# Side-chain changes in a minibinder against a DUF982 protein

The target was a DUF982 domain-containing protein from Hyphomicrobiales.

Target sequence: MKRAIWDTPITLEDPVTGIMRTVKTVRQARSMLDRSWPAYHGSQYRRAEQICDDALKGGCDGTKARQAFIAAAVEAHFRLS

Starting binder sequence: SYKKVAKDFLAKLNKFKVDDPTIKKFVKEIKNLLAKAEGKDVSKKLNEIKDKIAAVGKKETDPEKKKQYRALLKKIVEAQEAFDQAD

Predicted starting complex, target first:
């Protein structure tokens, strides 16, 4: 899944703990959406789930998944560094 | 693998020595979670415990206890990152 890897990692500050997390790949982003996301799941979260899934199947380039994940993170009140 | 990540995290928790009974209860809760069924349910429950610890730690006024809460939270986040990378 060579298109699922981002050139530049995304670093997020968790708004509850203040601890930084680094996300480098679509697979990591998809896992974080599934396992480590706040309970509220808005429209950007659901879009990111679908686009990340499509990217992991090779359906779209990882840039779209990266942008969708960023939008979901902003919706969930993470701070980007 | 997921099982290796859980084993490594448990080992780090066993080395995490604190006297505070509230922090000990959180550590025990995490250990019990790691001993149970595996998969994303464990990860979701771990995230819930992380949020509880963060809330309690924000109310703590003793600087040394606040450091212990932060150290535990950091270990949890590192484990979450490792779980995200596991196949």
């Amino acid at each position: 899944m060579k298109r699922a890897i981002w050139d530049t990692p995304i670093t997020l500050e968790d708004p509850v703990t203040g601890i930084m997390r680094t996300v480098k790949t679509v697979r990591q982003a998809r896992s974080m959406l599934d396992r480590s996301w706040p309970a509220y799941h808005g429209s950007q979260y659901r879009r990111a789930e679908q686009i990340c899934d499509d990217a992991l199947k090779g359906g779209c380039d990882g840039t779209k998944a990266r942008q969708a994940f960023i939008a979901a993170a902003v919706e969930a009140h993470f701070r980007l560094s | 693998s997921y099982k290796k990540v859980a084993k490594d995290f448990l080992a780090k928790l066993n080395k995490f020595k604190v006297d505070d009974p509230t922090i000990k209860k959180f550590v025990k809760e995490i250990k019990n979670l790691l001993a149970k069924a595996e998969g994303k349910d464990v990860s979701k429950k771990l995230n819930e415990i992380k949020d509880k610890i963060a809330a309690v730690g924000k109310k703590e006024t003793d600087p040394e206890k606040k450091k212990q809460y932060r150290a535990l939270l950091k270990k949890i986040v590192e484990a979450q990152e490792a779980f995200d990378q596991a196949d």

No experiment stands behind the structures or binding outcomes described here; all are computed predictions.

## 1. L73I

Introducing L73I into the binder greatly decreased its predicted affinity, and the starting design remained the running best. Leu73, in the binder's helix 4, had only grazed the target's Thr17 and Ile19, yet the mutant could not be placed reliably. Such faint contacts did not explain the loss, though isoleucine, which branches close to the backbone, may have suited the helix less well.

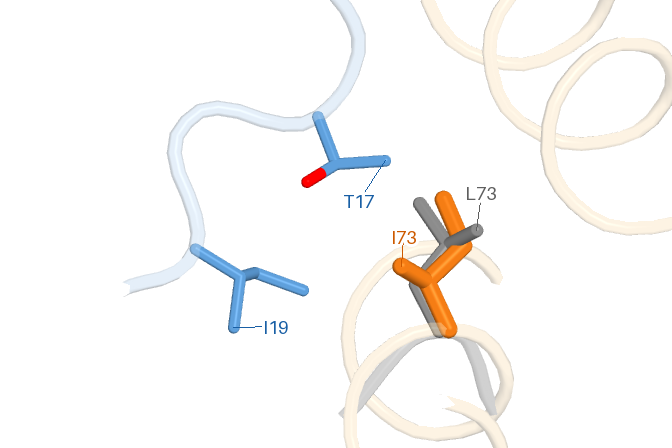
L73I near the target's Thr17 and Ile19, with the mutant overlaid on the earlier pose (old side chain gray, new one orange, target residues blue). In every panel, a dashed line is a polar contact in that particular model; the text counts only contacts that most of the models share.

## 2. G39E

The predicted affinity of the G39E mutant came out ahead, making it the running best. Gly39, in binder helix 3, had made no lasting contact, whereas glutamate formed a salt bridge with the target's Arg35. The charge pairing probably helped, as may the replacement of a flexible glycine within a helix.

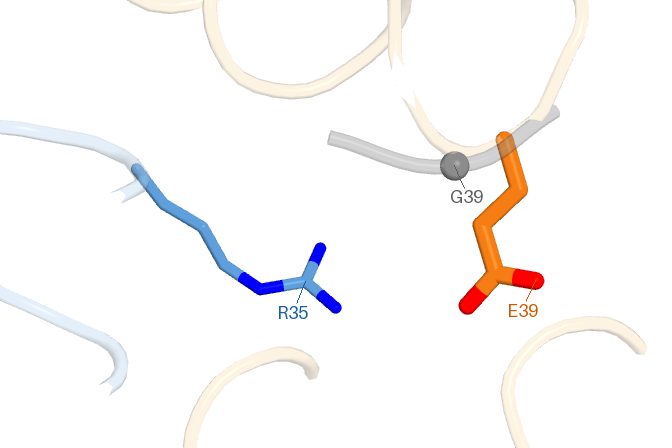
G39E and the target's Arg35.

## 3. A54L

With A54L, the binder's modelled hold on the target loosened sharply, and the change was dropped. Ala54, in helix 3, had nestled against Val16 and Thr17 in a target loop. With leucine, no dependable arrangement of the complex emerged, suggesting too little room for the larger side chain.

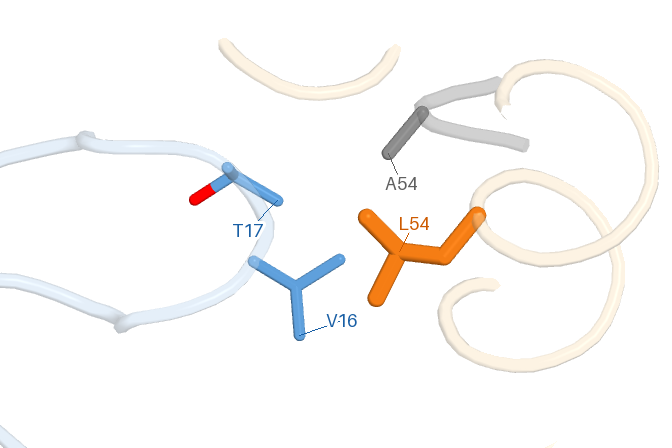
A54L beside the target's Val16 and Thr17.

## 4. R70A

When introduced into this binder, R70A impaired predicted binding, so arginine stayed. From helix 4, Arg70 had hydrogen-bonded to the backbone of the target's Thr17. Alanine had neither the reach nor a side-chain donor and made no persistent contact, which plausibly accounted for the decline.

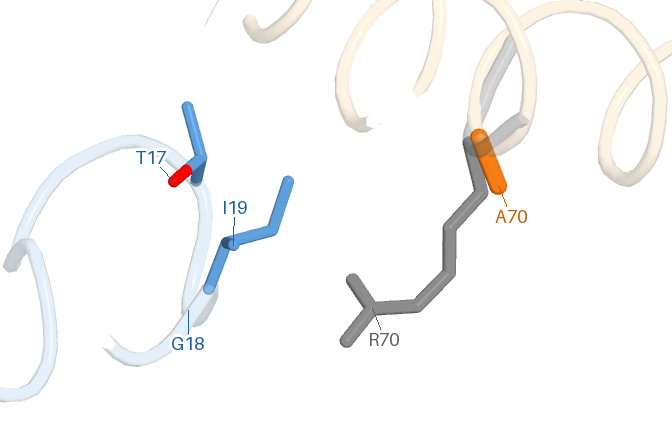
R70A with the target's Thr17, Gly18 and Ile19.

## 5. D87S

The predictions made D87S a winner for binding, and it joined G39E in the running best. Asp87, the binder's last residue, had rested against the target's Arg27. Serine instead hydrogen-bonded to Ser31 on a target helix, so a small hydroxyl group seemed to find a better partner here than the carboxylate had.

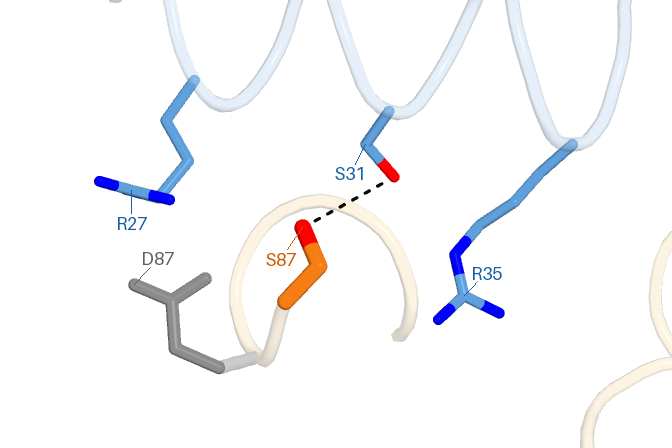
D87S among the target's Arg27, Ser31 and Arg35.

## 6. E81Q

Against the target, E81Q made for a worse binder in the models and was not kept. Glu81, in helix 4, had lain against the target's Arg21 and hydrogen-bonded to the backbone of Thr22. Glutamine preserved that bond but lost the Arg21 contact, and the binder's Ala54 parted from the target's Val16. A negative charge beside the arginine probably mattered.

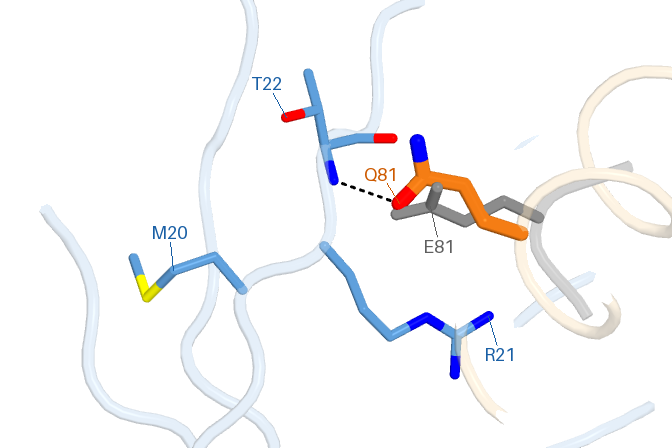
E81Q alongside the target's Met20, Arg21 and Thr22.

## 7. V77L

Introducing V77L greatly decreased the computed affinity, and valine was retained. Val77, in helix 4, had fitted against Ile19 and Arg21 on a target strand. Leucine was just as nonpolar, but the mutant found no well-defined position on the target. The site appeared sensitive to size and shape as well as to hydrophobicity.

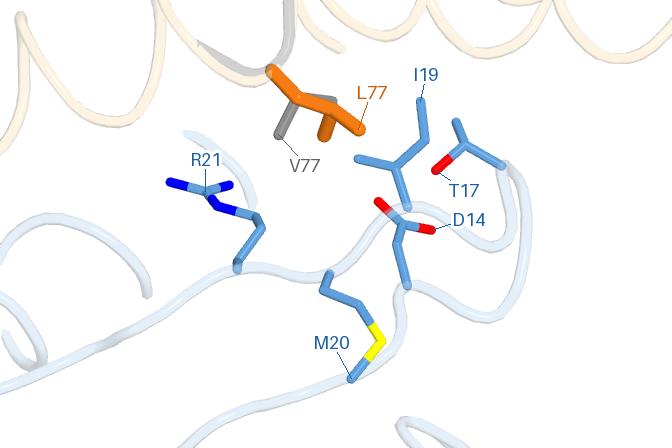
V77L, overlaid on the earlier pose, with the target's Asp14, Thr17, Ile19, Met20 and Arg21.

## 8. D84T

The predicted affinity of the D84T mutant fell far behind the running best, which stood. Asp84, in helix 4, had formed a salt bridge with the target's Arg21, hydrogen-bonded to Ser31, and touched both Ser31 and Met32. With threonine, the binding mode became uncertain. This short, branched side chain apparently gave up aspartate's interactions without supplying a useful substitute.

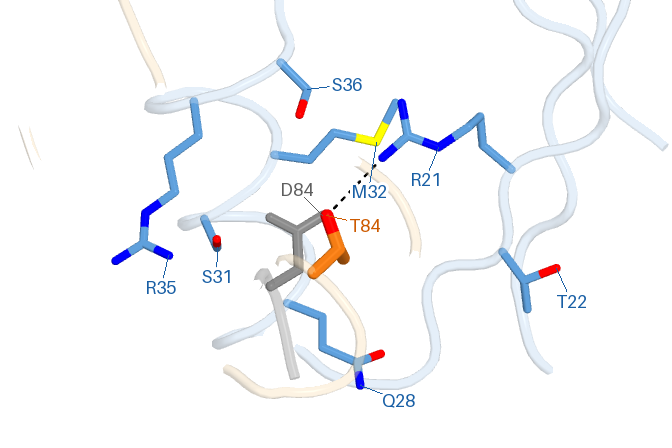
D84T amid the target's Arg21, Gln28, Ser31, Met32 and Arg35.

## 9. D84L

With D84L, the modelled hold tightened greatly, and this mutant became the running best. Leucine gave up aspartate's links to the target's Arg21 and Ser31 and settled against Gln28 as the whole binder shifted. The binder's Lys44 gained a salt bridge with Asp34, its Asn47 came against Arg35, and its Arg70 hydrogen-bonded to the Val16 backbone. Meanwhile, its Glu39 and Ser43 lost their polar links to Arg35, and its Lys50 lost a salt bridge with Asp14.

Charge at position 84 was therefore dispensable. Leucine, longer and more comfortable in a helix than threonine, may have allowed a better seating of the entire interface.

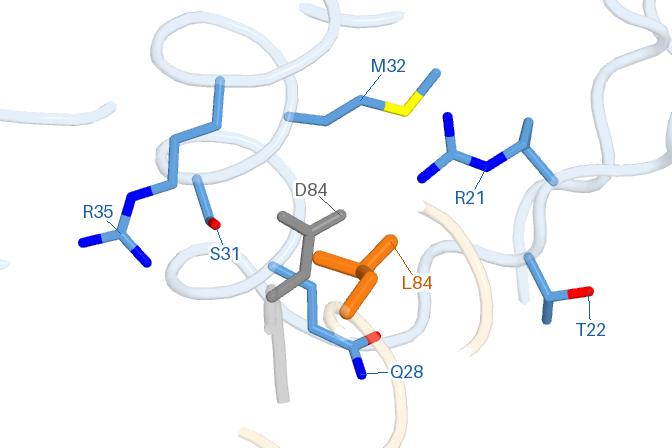
D84L amid the target's Arg21, Gln28, Ser31, Met32 and Arg35.

## 10. D51F

When introduced into this binder, D51F severely impaired predicted binding and was discarded. Asp51, in helix 3, had only brushed the target's Trp37 and Ala39, whereas phenylalanine pressed against Val16, Trp37 and Pro38. The binder's Ala54 and Leu73 also met Val16, and its Lys50 regained Asp14.

On helix 4, however, Arg70 lost its bond to the Val16 backbone, and Lys74 and Glu78 lost contact with the target's Thr17 and Ile19, respectively. The bulky ring may have gained its local packing by displacing more valuable interactions.

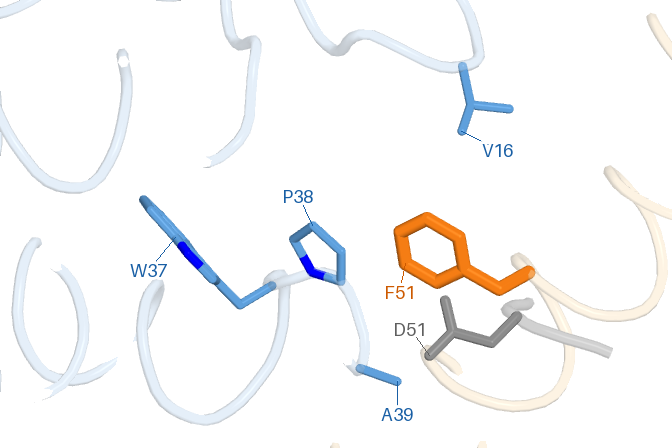
D51F with the target's Val16, Trp37, Pro38 and Ala39.

## 11. K44R

By prediction, K44R was about neutral for binding, so lysine stayed. Both side chains reached from helix 3 to form a salt bridge with the target's Asp34. Arginine also brought its positive charge near the target's Arg35, perhaps cancelling any advantage of its broader charged group.

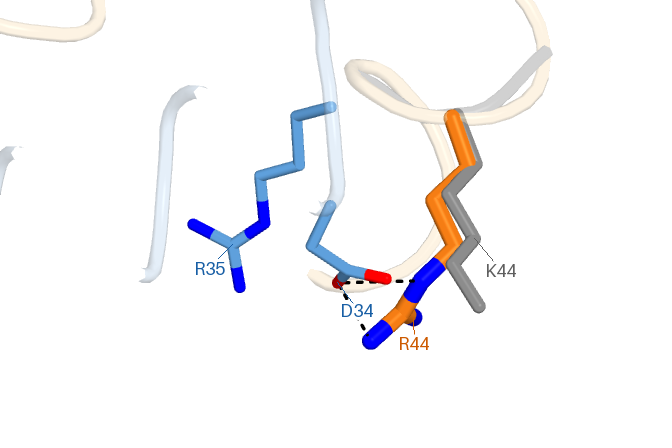
K44R beside the target's Asp34 and Arg35.

## 12. Q80L

Q80L made for a much worse binder in the calculations and was rejected. Gln80, in helix 4, had made only glancing contact with the target's Arg21, Arg35 and Ser36, but with leucine no convincing complex formed. The contacts left the size of this effect unexplained, although those polar neighbours may have been poor company for a nonpolar group.

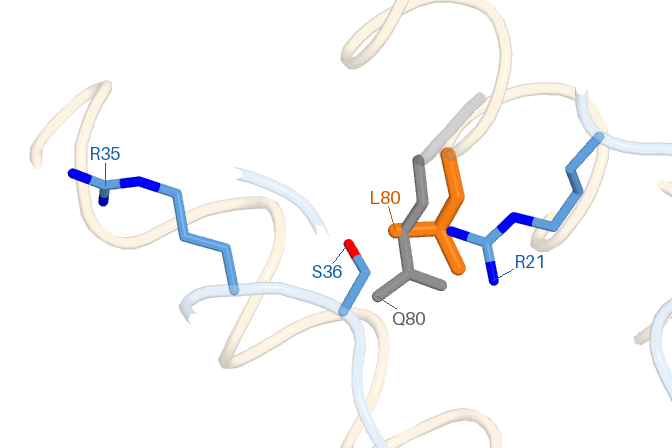
Q80L near the target's Arg21, Arg35 and Ser36.

## 13. E78D

Introducing E78D sharply decreased the expected affinity, leaving the running best unchanged. Glu78, in helix 4, had leaned on the target's Ile19, and the aspartate mutant could not be positioned with any certainty. Since the charge was conserved, the likelier causes were aspartate's shorter reach and its weaker tendency to form a helix.

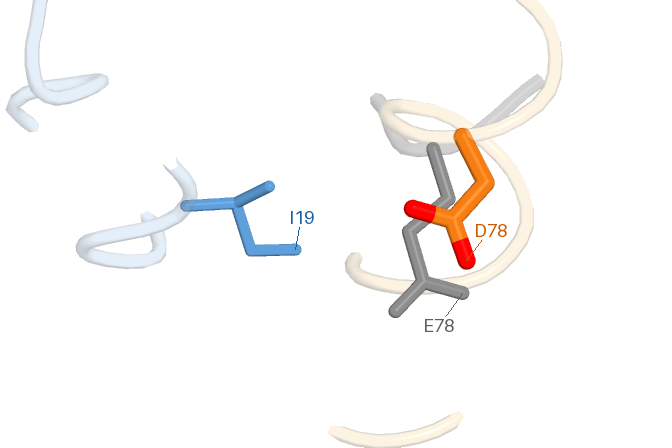
E78D and the target's Ile19.

## 14. N47H

The computed affinity of the N47H mutant came out behind, and asparagine was kept. Asn47, in helix 3, had sat against the target's Arg35 and Ser36 and hydrogen-bonded to the Trp37 backbone. Histidine kept these interactions, added contact with Trp37 and bonded to the Arg35 backbone, as did the binder's Gln80.

The binder's Lys74, however, came away from the target's Ile19. The larger ring may have disturbed the fit there, but the contacts alone did not clearly explain the decline.

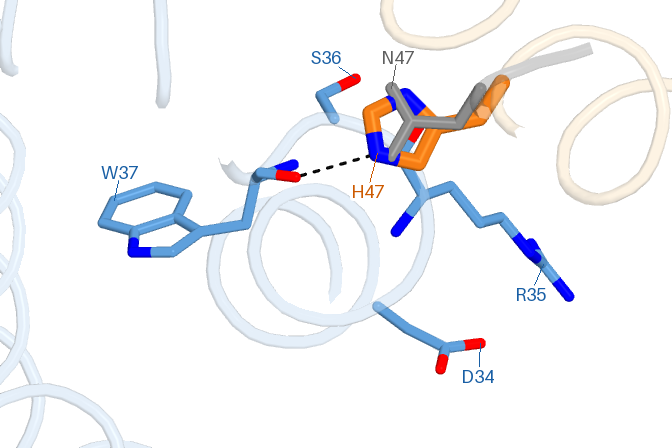
N47H with the target's Asp34, Arg35, Ser36 and Trp37.

## 15. K50Q

With K50Q, the predicted hold loosened drastically, and the change was set aside. In the running best, Lys50 of helix 3 only skimmed the target's Ser36, yet glutamine left the complex without a trustworthy geometry. That contact could not account for the result. Longer-range attraction to the target's Asp14, its former partner, was one possibility.

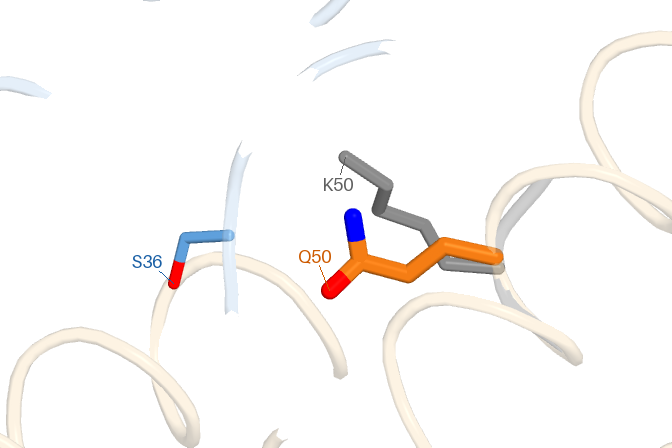
K50Q, overlaid on the earlier pose, near the target's Ser36.

## 16. E78Q

When introduced into this binder, E78Q had essentially no effect on predicted binding, and glutamate stayed. Glutamine lay against the target's Ile19 from helix 4, as glutamate had. Taken with E78D, this suggested that side-chain length mattered more than charge here.

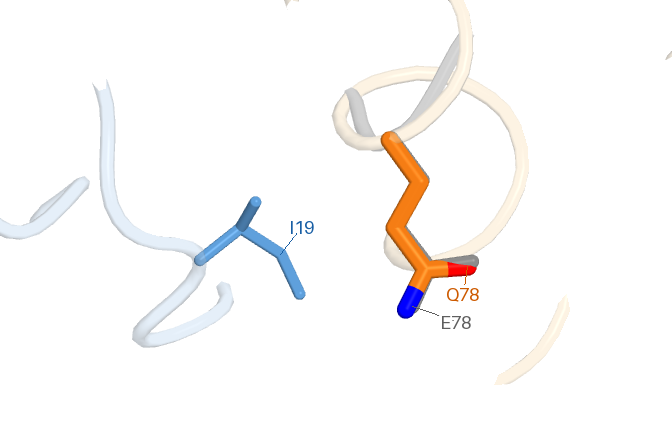
E78Q and the target's Ile19.

## What the target favored

The best design carried G39E, D87S and D84L. It was predicted to bind far better than the starting design, with a confidently modelled interface, although Glu39 and Ser87 were no longer among its main contacts.

Final binder sequence: SYKKVAKDFLAKLNKFKVDDPTIKKFVKEIKNLLAKAEEKDVSKKLNEIKDKIAAVGKKETDPEKKKQYRALLKKIVEAQEAFLQAS

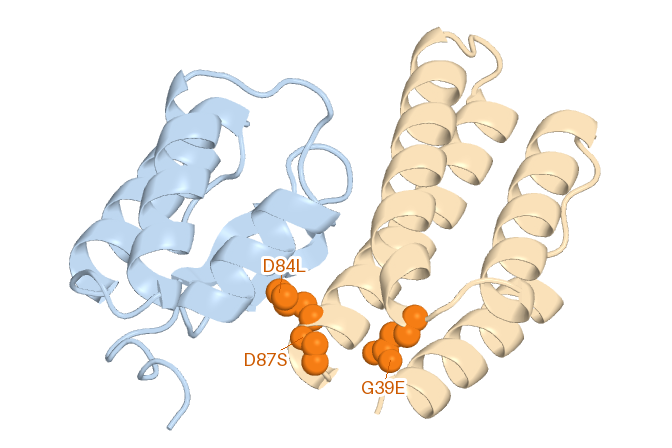
The final complex, with the target pale blue, the binder pale orange and side chains that differ from the start as orange spheres.

On binder helix 4, the predictions favored a long hydrogen-bond donor, Arg70, at the backbone of the target's Val16–Thr17 loop. They favored compact Val77 against Asp14, Thr17 and Ile19, and glutamate or glutamine at position 78 against Ile19, which the binder's Lys74 also covered. Position 81 was best left acidic, pairing with the target's Arg21 while bonding to the Thr22 backbone. Leucine was preferred at position 84, against the target's Gln28, with the binder's Gln85 hydrogen-bonding to Gln28 and the Thr22 backbone.

On helix 3, the binder's Ser43 met the target's Arg35, and either lysine or arginine at position 44 paired with Asp34. The small amide of Asn47 was preferred along the target's Arg35–Trp37 stretch.

The predictions disfavored added bulk at binder positions 47, 51, 54 and 77, shortening at 70 and 78, and threonine at 84. They also favored keeping Lys50, Leu73 and Gln80, whose faint contacts gave little warning of how costly their replacement would be.